The target, a nuclear transport factor 2 family protein from Myxococcota: MTAKLPPLLADYFAATNAHDVAAMSAAFSEGATVHDEGRDHHGLTAIRTWMKETIEKYDYQVDPLESSRTGKKAVVLVSLRGTFPGSPITLQYAFTLEGQKISRLEIG

The starting design, an 84-residue minibinder: SEEKIKKLKEEVLKLVDEALKLAKEIAEITGGDPFMLMIIEKILNNIRFVRENDLSEEILKIQIKVLERNIEYLKRRLEELESQ

Here is the predicted structure of the unmutated complex.
Amino acid sequence: MTAKLPPLLADYFAATNAHDVAAMSAAFSEGATVHDEGRDHHGLTAIRTWMKETIEKYDYQVDPLESSRTGKKAVVLVSLRGTFPGSPITLQYAFTLEGQKISRLEIG
Amino acid sequence: SEEKIKKLKEEVLKLVDEALKLAKEIAEITGGDPFMLMIIEKILNNIRFVRENDLSEEILKIQIKVLERNIEYLKRRLEELESQ
């Protein structure tokens, strides 16, 4: 079952599953931030590096199962499959959306 | 309502405590497996998330479902490790 998502986020998850870093990063604004694995990544250059490194490390696929939006925040329950033990694991993707772009993503 | 949100936040923190206990036990059994240490960090981020954001009841319910699935995953991992 796949969550109903606004086109921006649906495109982001599709690009993620294609491991298409250019398409993934197109969803983010120039000054966007990503928080993942205890680190903040500021700006598109750092975010693309994070994308490439995590894809190489885990070879992951994402399945957005549920979502809810309040104002600029969209929170998505994601099932993530990858090369880690006991895959899949459930993660929370918390997006802040501004001007038809992702301005912040926190993965937890 | 404000009371409903307070109760949901209390439930999040309760689930964080349960998830942390399981993740720490697995990390101890595995000698500090880097993936499990990363999971601990993600679970701890839930505490920051509920404190720093204006969250709706609907968003908190998703967070609770994520934590419940995390606990289920951690219980499975613990069972697998103990059966080896």
């Amino acid at each position: 079952m796949t969550a109903k998502l606004p086109p921006l986020l649906a495109d982001y998850f599709a690009a993620t599953n294609a491991h298409d870093v250019a398409a993934m990063s197109a969803a983010f604004s120039e000054g966007a931030t990503v928080h993942d694995e205890g680190r903040d990544h500021h700006g598109l250059t750092a975010i693309r590096t994070w994308m490439k490194e995590t894809i190489e490390k885990y070879d992951y696929q994402v399945d957005p199962l549920e979502s809810s939006r309040t104002g600029k925040k969209a929170v998505v329950l994601v099932s993530l499959r990858g090369t880690f033990p006991g895959s899949p694991i459930t993660l929370q993707y918390a997006f802040t959306l501004e001007g038809q772009k992702i301005s912040r993503l926190e993965i937890g | 309502s404000e009371e409903k949100i307070k109760k949901l936040k209390e439930e999040v923190l309760k689930l964080v405590d349960e998830a942390l206990k399981l993740a720490k036990e697995i990390a101890e059994i595995t000698g500090g497996d880097p993936f499990m240490l990363m999971i601990i960090e993600k679970i701890l981020n839930n505490i920051r998330f509920v404190r720093e954001n204006d969250l709706s009841e609907e968003i908190l319910k998703i967070q609770i479902k994520v934590l419940e699935r995390n606990i289920e995953y951690l219980k499975r991992r613990l069972e697998e490790l103990e059966s080896q």

The site consists mostly of strands and loops. The binder's second helix meets target D36, E37, F84 and the terminal G108, while its third lies across target V75, L77 and I89 to Q92. None of these binders has been made or tested; structures and binding effects alike are predictions. Each round mutates the baseline, the best binder so far.

Imagine a binder that differs from the start only by N53D+E58L+I59L+Y73L. How would its affinity compare? Predicted affinity is much lower. In the binder's loop, D53 loses the hydrogen bond to target K73. On helix 3, L73 lacks tyrosine's hydroxyl and gives up the bond to the target's P85 backbone. Positions 58 and 59 keep their contacts, making the lost bonds the likelier cause.

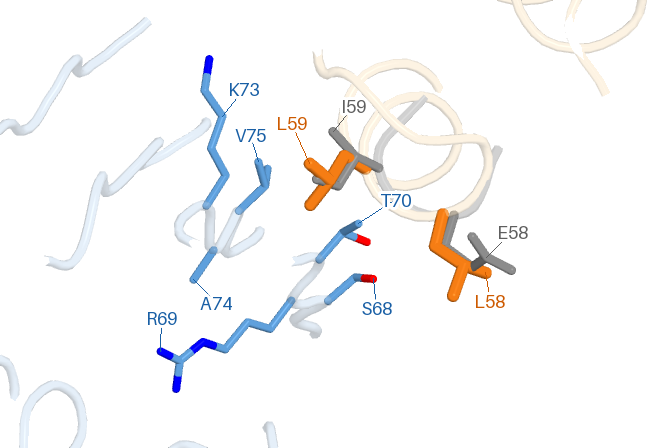
I59L+E58L near target S68 and V75, with old side chains gray, new ones orange and target residues blue. Throughout, dashed lines are the polar contacts of just the one model drawn; the description keeps to bonds found in a majority of the models.

Is K42S+V66G a gain-of-affinity change? No, predicted affinity drops sharply. Serine keeps contact with target G108 but loses lysine's salt bridge to target D36. Glycine strips away the valine side chain that rests against target L77 and T90 to Q92. Both probably leave the interface underfilled.

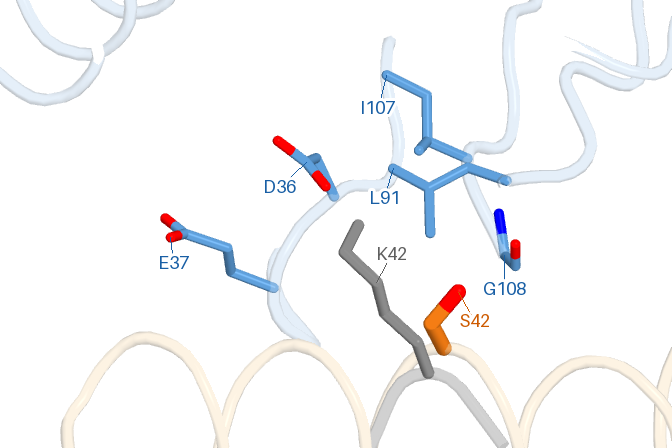
K42S near target D36, L91 and G108.

Does F35M+R48D+N53Q+I62M raise, lower or preserve binding? It lowers predicted binding greatly. The variant cannot be placed reliably, so its contacts are unknown. In the baseline, F35 meets target Y58 and F84, I62 meets target V75 and L77, and R48 pairs with target E106, which an aspartate might repel.

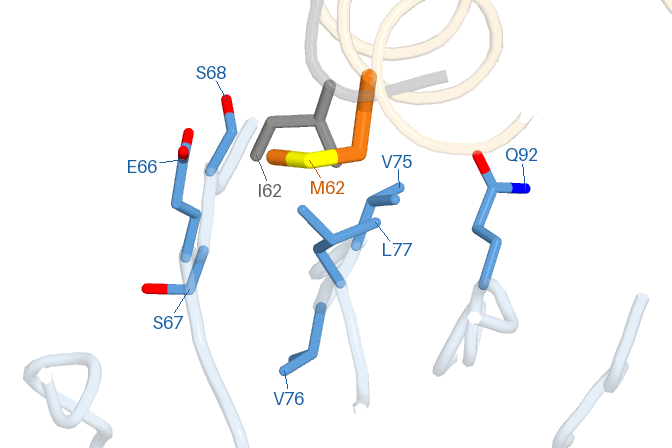
I62M near target S67, S68, V75 and L77.

Is M38G+R48A+V66F+R77I worth pursuing for binding? No, it is predicted to bind far worse. G38 loses target E37, A48 loses the salt bridge to target E106, and I77 no longer rests on target P85. F66 keeps valine's partners and also reaches target G108, but any benefit apparently fails to offset the losses.

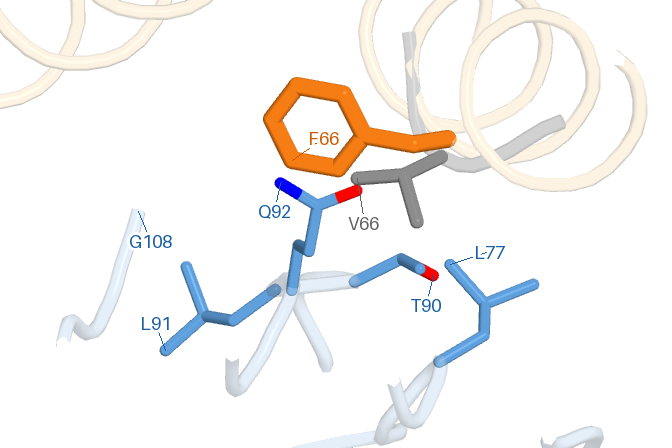
V66F near target L77, Q92 and G108.

If you try F35I+Y73F, what do you anticipate for binding? The prediction is a decline. I35 retains target F84 but loses the aromatic contact with target Y58. F73 still lies against target G86 and I89, yet without a hydroxyl it cannot bond to the target's P85 backbone. Either loss could matter.

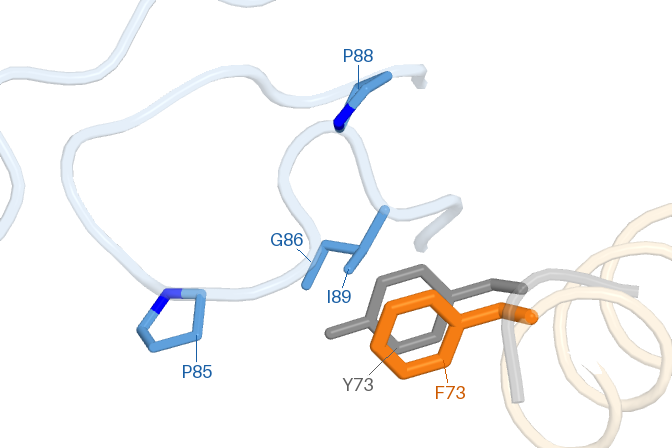
Y73F near target P85, G86 and I89.

Picture the baseline with E58D+I59L+R69Q+N70S. How would affinity compare? It is computed to be much lower. Q69, shorter than arginine, keeps target T90 but loses target L77, and binder V66 slips off target T90. The other mutated positions change little, so the contacts only partly explain so large a drop.

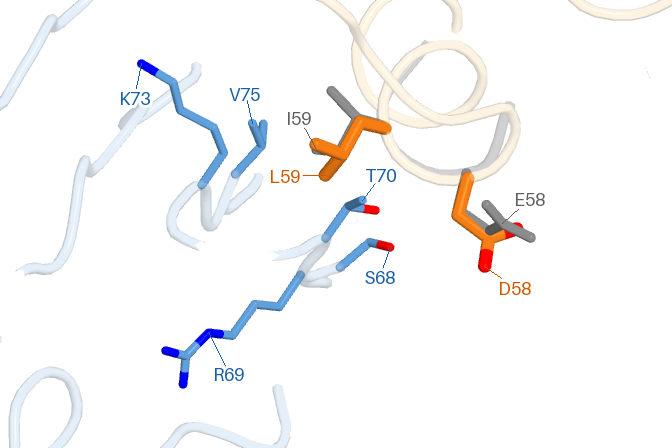
I59L+E58D near target S68, T70 and V75.

Does F35G+R48E+I62A+Y73L gain affinity? No, modelled affinity falls steeply, and no dependable bound arrangement emerges. Side chains that cover target F84, L77 and I89 shrink, and the partner of target E106 turns negative. Lost packing and charge repulsion are plausible causes.

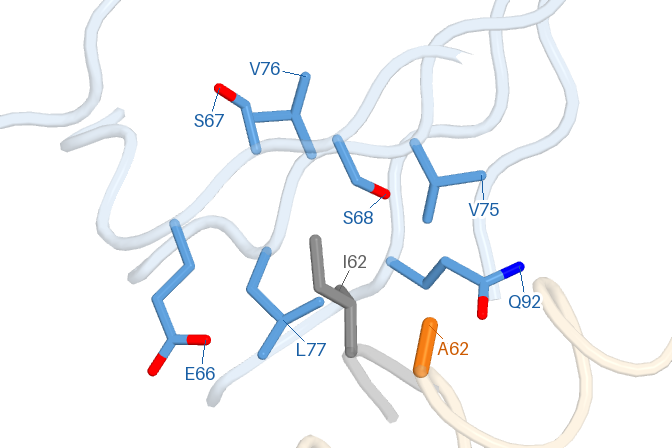
I62A near target S67, V75 and L77.

Will K42H+V66L raise, lower or preserve binding? It is predicted to lower it. Histidine, usually neutral, trades the salt bridge with target D36 for a hydrogen bond. L66 loses target Q92, while nearby binder I62 and R69 lose target V75 and L77, respectively. Leucine may fit these strands less neatly than compact valine.

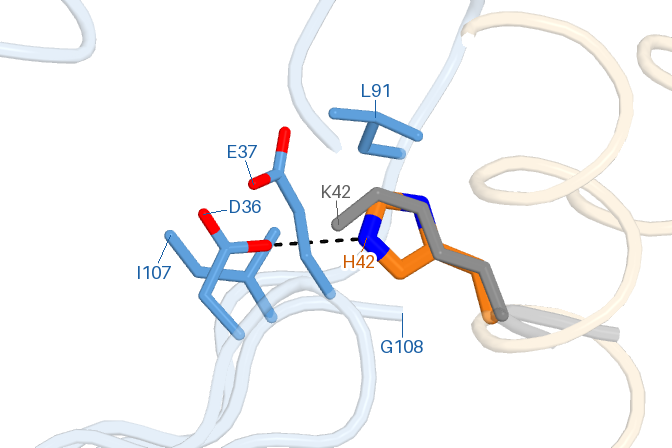
K42H near target D36, I107 and G108.

Is the M38I+K42Y+R48K+R77Q variant worth pursuing? Yes, it is predicted to bind better, and all four mutations enter the baseline. Y42 hydrogen-bonds to target D36 in place of the salt bridge, and lies against target E37, L91, I107 and G108. I38 keeps target E37, whereas K48 leaves both the attraction of target E106 and the repulsion of target R104, and Q77 leaves target P85. The ring's broader packing may help, but no mutation can be credited alone.

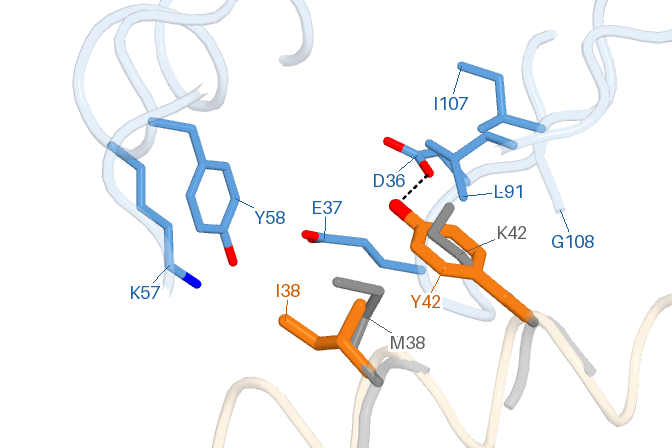
K42Y+M38I near target D36, E37, L91 and I107.

What would you expect from E41S+E52Y+I62R+R69L? A large decline in predicted binding. R62 gains a salt bridge to target E66 and hydrogen bonds to target S67 and S68, and Y52 bonds to target E106. However, positions 62 and 69 both lose target L77. New polar bonds must compete with water and may not repay lost hydrophobic packing.

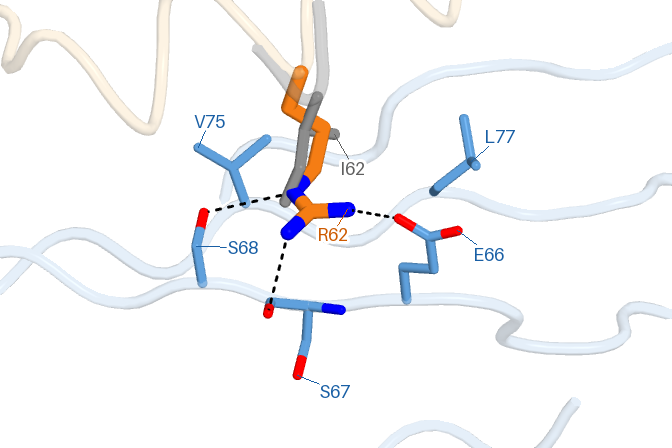
I62R near target E66, S67, S68 and L77.

Suppose only E52Y+V66T separates a binder from the baseline. How does its affinity compare? It is predicted to be lower. Position 52 has no lasting target contact before or after. Threonine resembles valine in shape but swaps a methyl for a hydroxyl, and it loses target L77, suggesting that position 66 is better kept nonpolar.

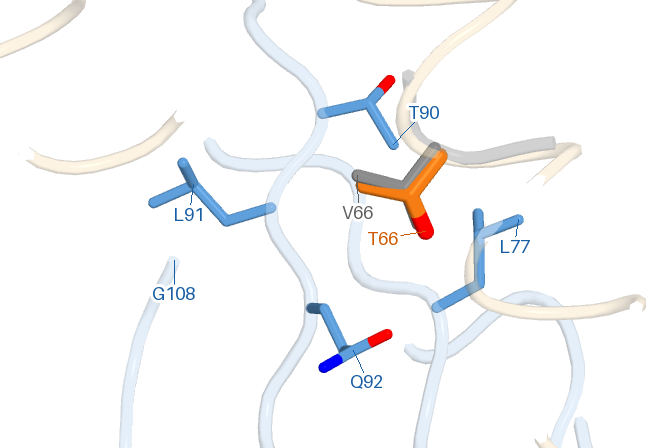
V66T near target L77, T90, L91 and Q92.

Is Y42R+N70L a gain-of-affinity pair? No, it greatly reduces computed affinity. R42 forms a salt bridge with target D36 but loses the ring's contacts with target E37 and I107. L70 meets target I89 but cannot keep asparagine's hydrogen bond to the target's T90 backbone. Both trades may be costly.

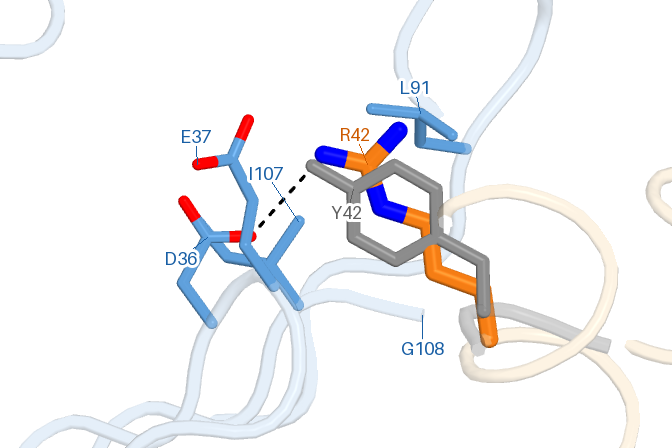
Y42R near target D36, E37 and I107.

Does Y42S+K65R strengthen, weaken or preserve binding? It weakens predicted binding severely. R65 keeps the salt bridge to target E66, while S42 retains only target G108, abandoning target D36, E37, L91 and I107. Serine's short reach is the likelier problem.

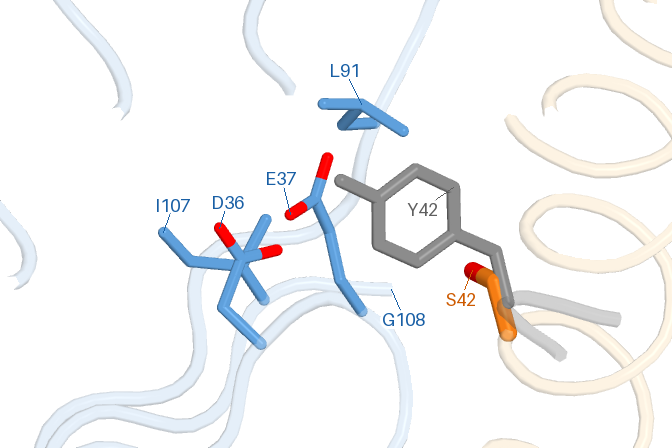
Y42S near target D36, L91 and G108.

Is I62H+R76K worth taking further? No, it is expected to bind much worse. H62 sits against target E66 to S68 but leaves the hydrophobic target V75 and L77, which probably suit isoleucine better than a polar ring. K76 gives up only glancing contacts with target G86 and P88.

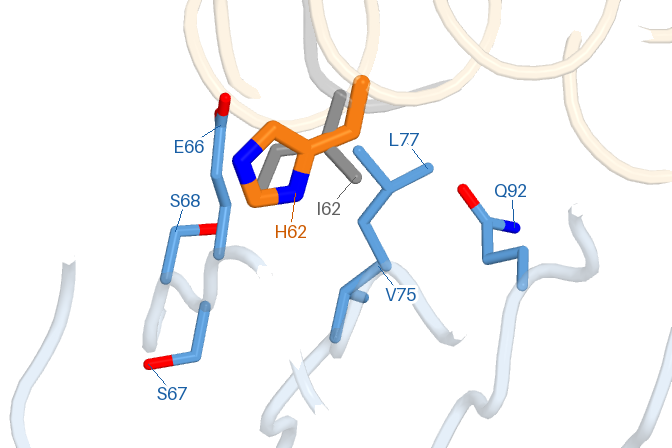
I62H near target E66, S68, V75 and L77.

If you try Q63N+N70K, what happens to binding? The prediction is an improvement, and both mutations join the baseline. N63 hydrogen-bonds to target Q92, which glutamine only rests against. K70 moves its position's backbone hydrogen bond from target T90 to target G108, where the chain's end may welcome a positive charge. Binder F49 also gains target V75, though losing variants show that contact too.

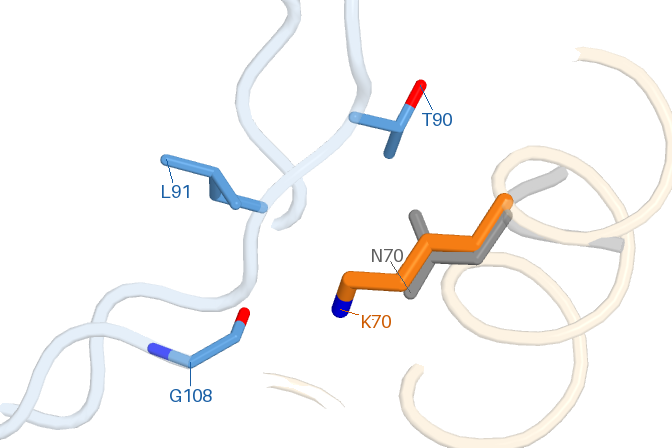
N70K near target T90, L91 and G108.

Imagine this baseline carrying Y42T+F49Y+N53D+I62E. How would affinity compare? Predicted affinity is far lower, with no trustworthy placement on the target. Threonine may be too short to span target D36 and L91 as tyrosine does, and glutamate would bring charge to where I62 meets target L77, but neither explanation can be checked against contacts.

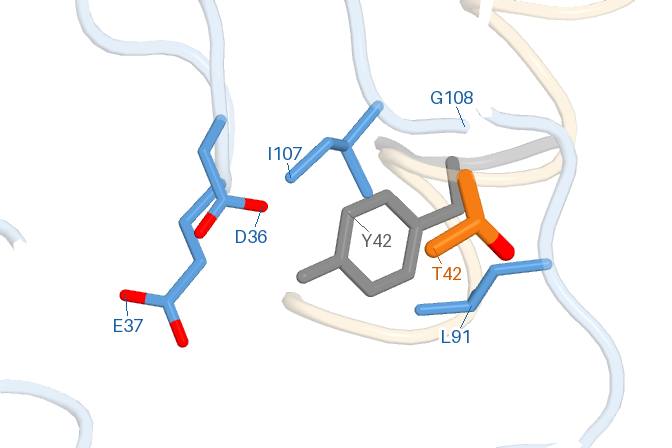
Y42T laid onto the earlier design's pose, near target D36, L91 and G108.

Does E41D+Y42R+N46D+V66A bring a gain in affinity? No, modelled affinity falls a long way. R42 again pairs with target D36 while losing target E37 and I107. A66 merely grazes the patch that valine fills, and binder K70 loses its bond to target G108. New polar contacts, including one from D41 to the target's G38 backbone, apparently cannot compensate.

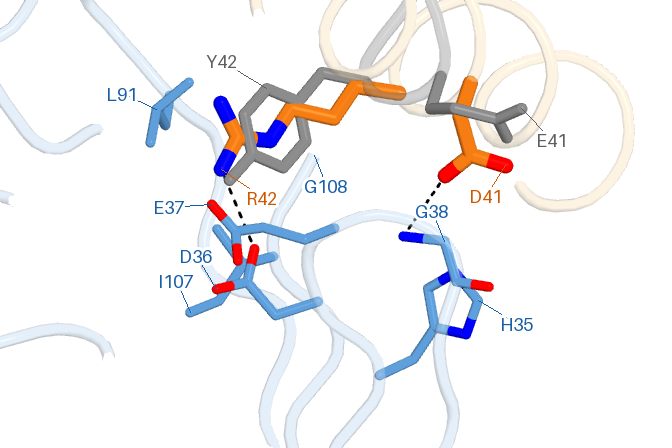
Y42R+E41D near target H35, D36, E37 and G38.

Does K4E+Y42K raise, lower or preserve binding? It roughly preserves predicted binding, and the baseline stays as it is. Position 4, on helix 1, makes no lasting target contact either way. K42 exchanges packing against target E37 and I107 for a salt bridge to target D36, suggesting that tyrosine is not essential. Arginine has the same partners in variants that fare much worse, so their accompanying mutations, or differences the contacts miss, may be responsible.

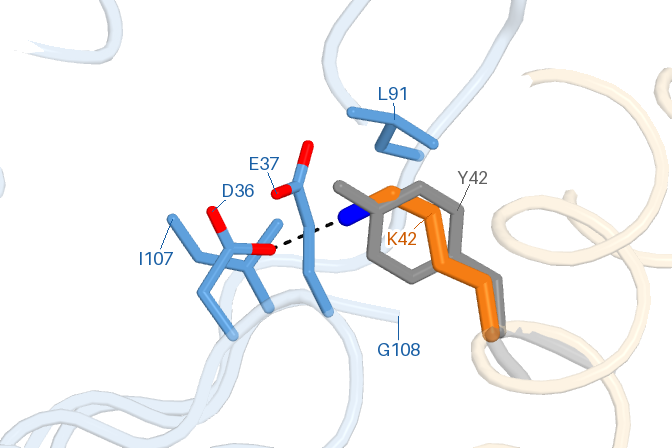
Y42K near target D36, L91 and G108.

The best design carries M38I+K42Y+R48K+Q63N+N70K+R77Q and is predicted to bind far better than the start, with a confidently modelled interface: SEEKIKKLKEEVLKLVDEALKLAKEIAEITGGDPFMLIIIEYILNNIKFVRENDLSEEILKINIKVLERKIEYLKRQLEELESQ

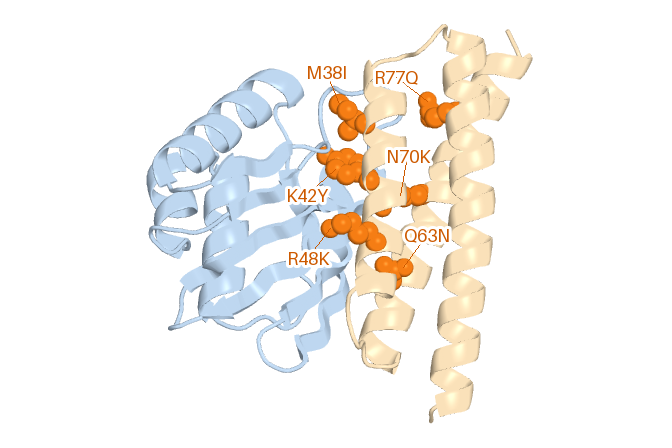
The whole final complex, with the target pale blue, the binder pale orange and side chains that differ from the start as orange spheres.

For this target, the predictions favor a closely fitted hydrophobic center: binder I62 and V66 around target L77, supported by R69, with F49 over target V75 and A94. At binder position 42 they favor tyrosine or lysine, long enough to bond to target D36 while packing against target L91 and G108. Aromatic binder F35 and Y73 cover the target's F84 to I89 stretch, and binder N63, K65 and K70 supply polar links to target Q92, E66 and G108, respectively.

Because every round combines mutations, individual preferences remain inferences. The predictions argue against short side chains at binder position 42, polar or small ones at 62, anything bulkier, smaller or more polar than valine at 66, and giving up the rings at 35 and 73. They also discourage adding polar bonds at the expense of packing around target L77.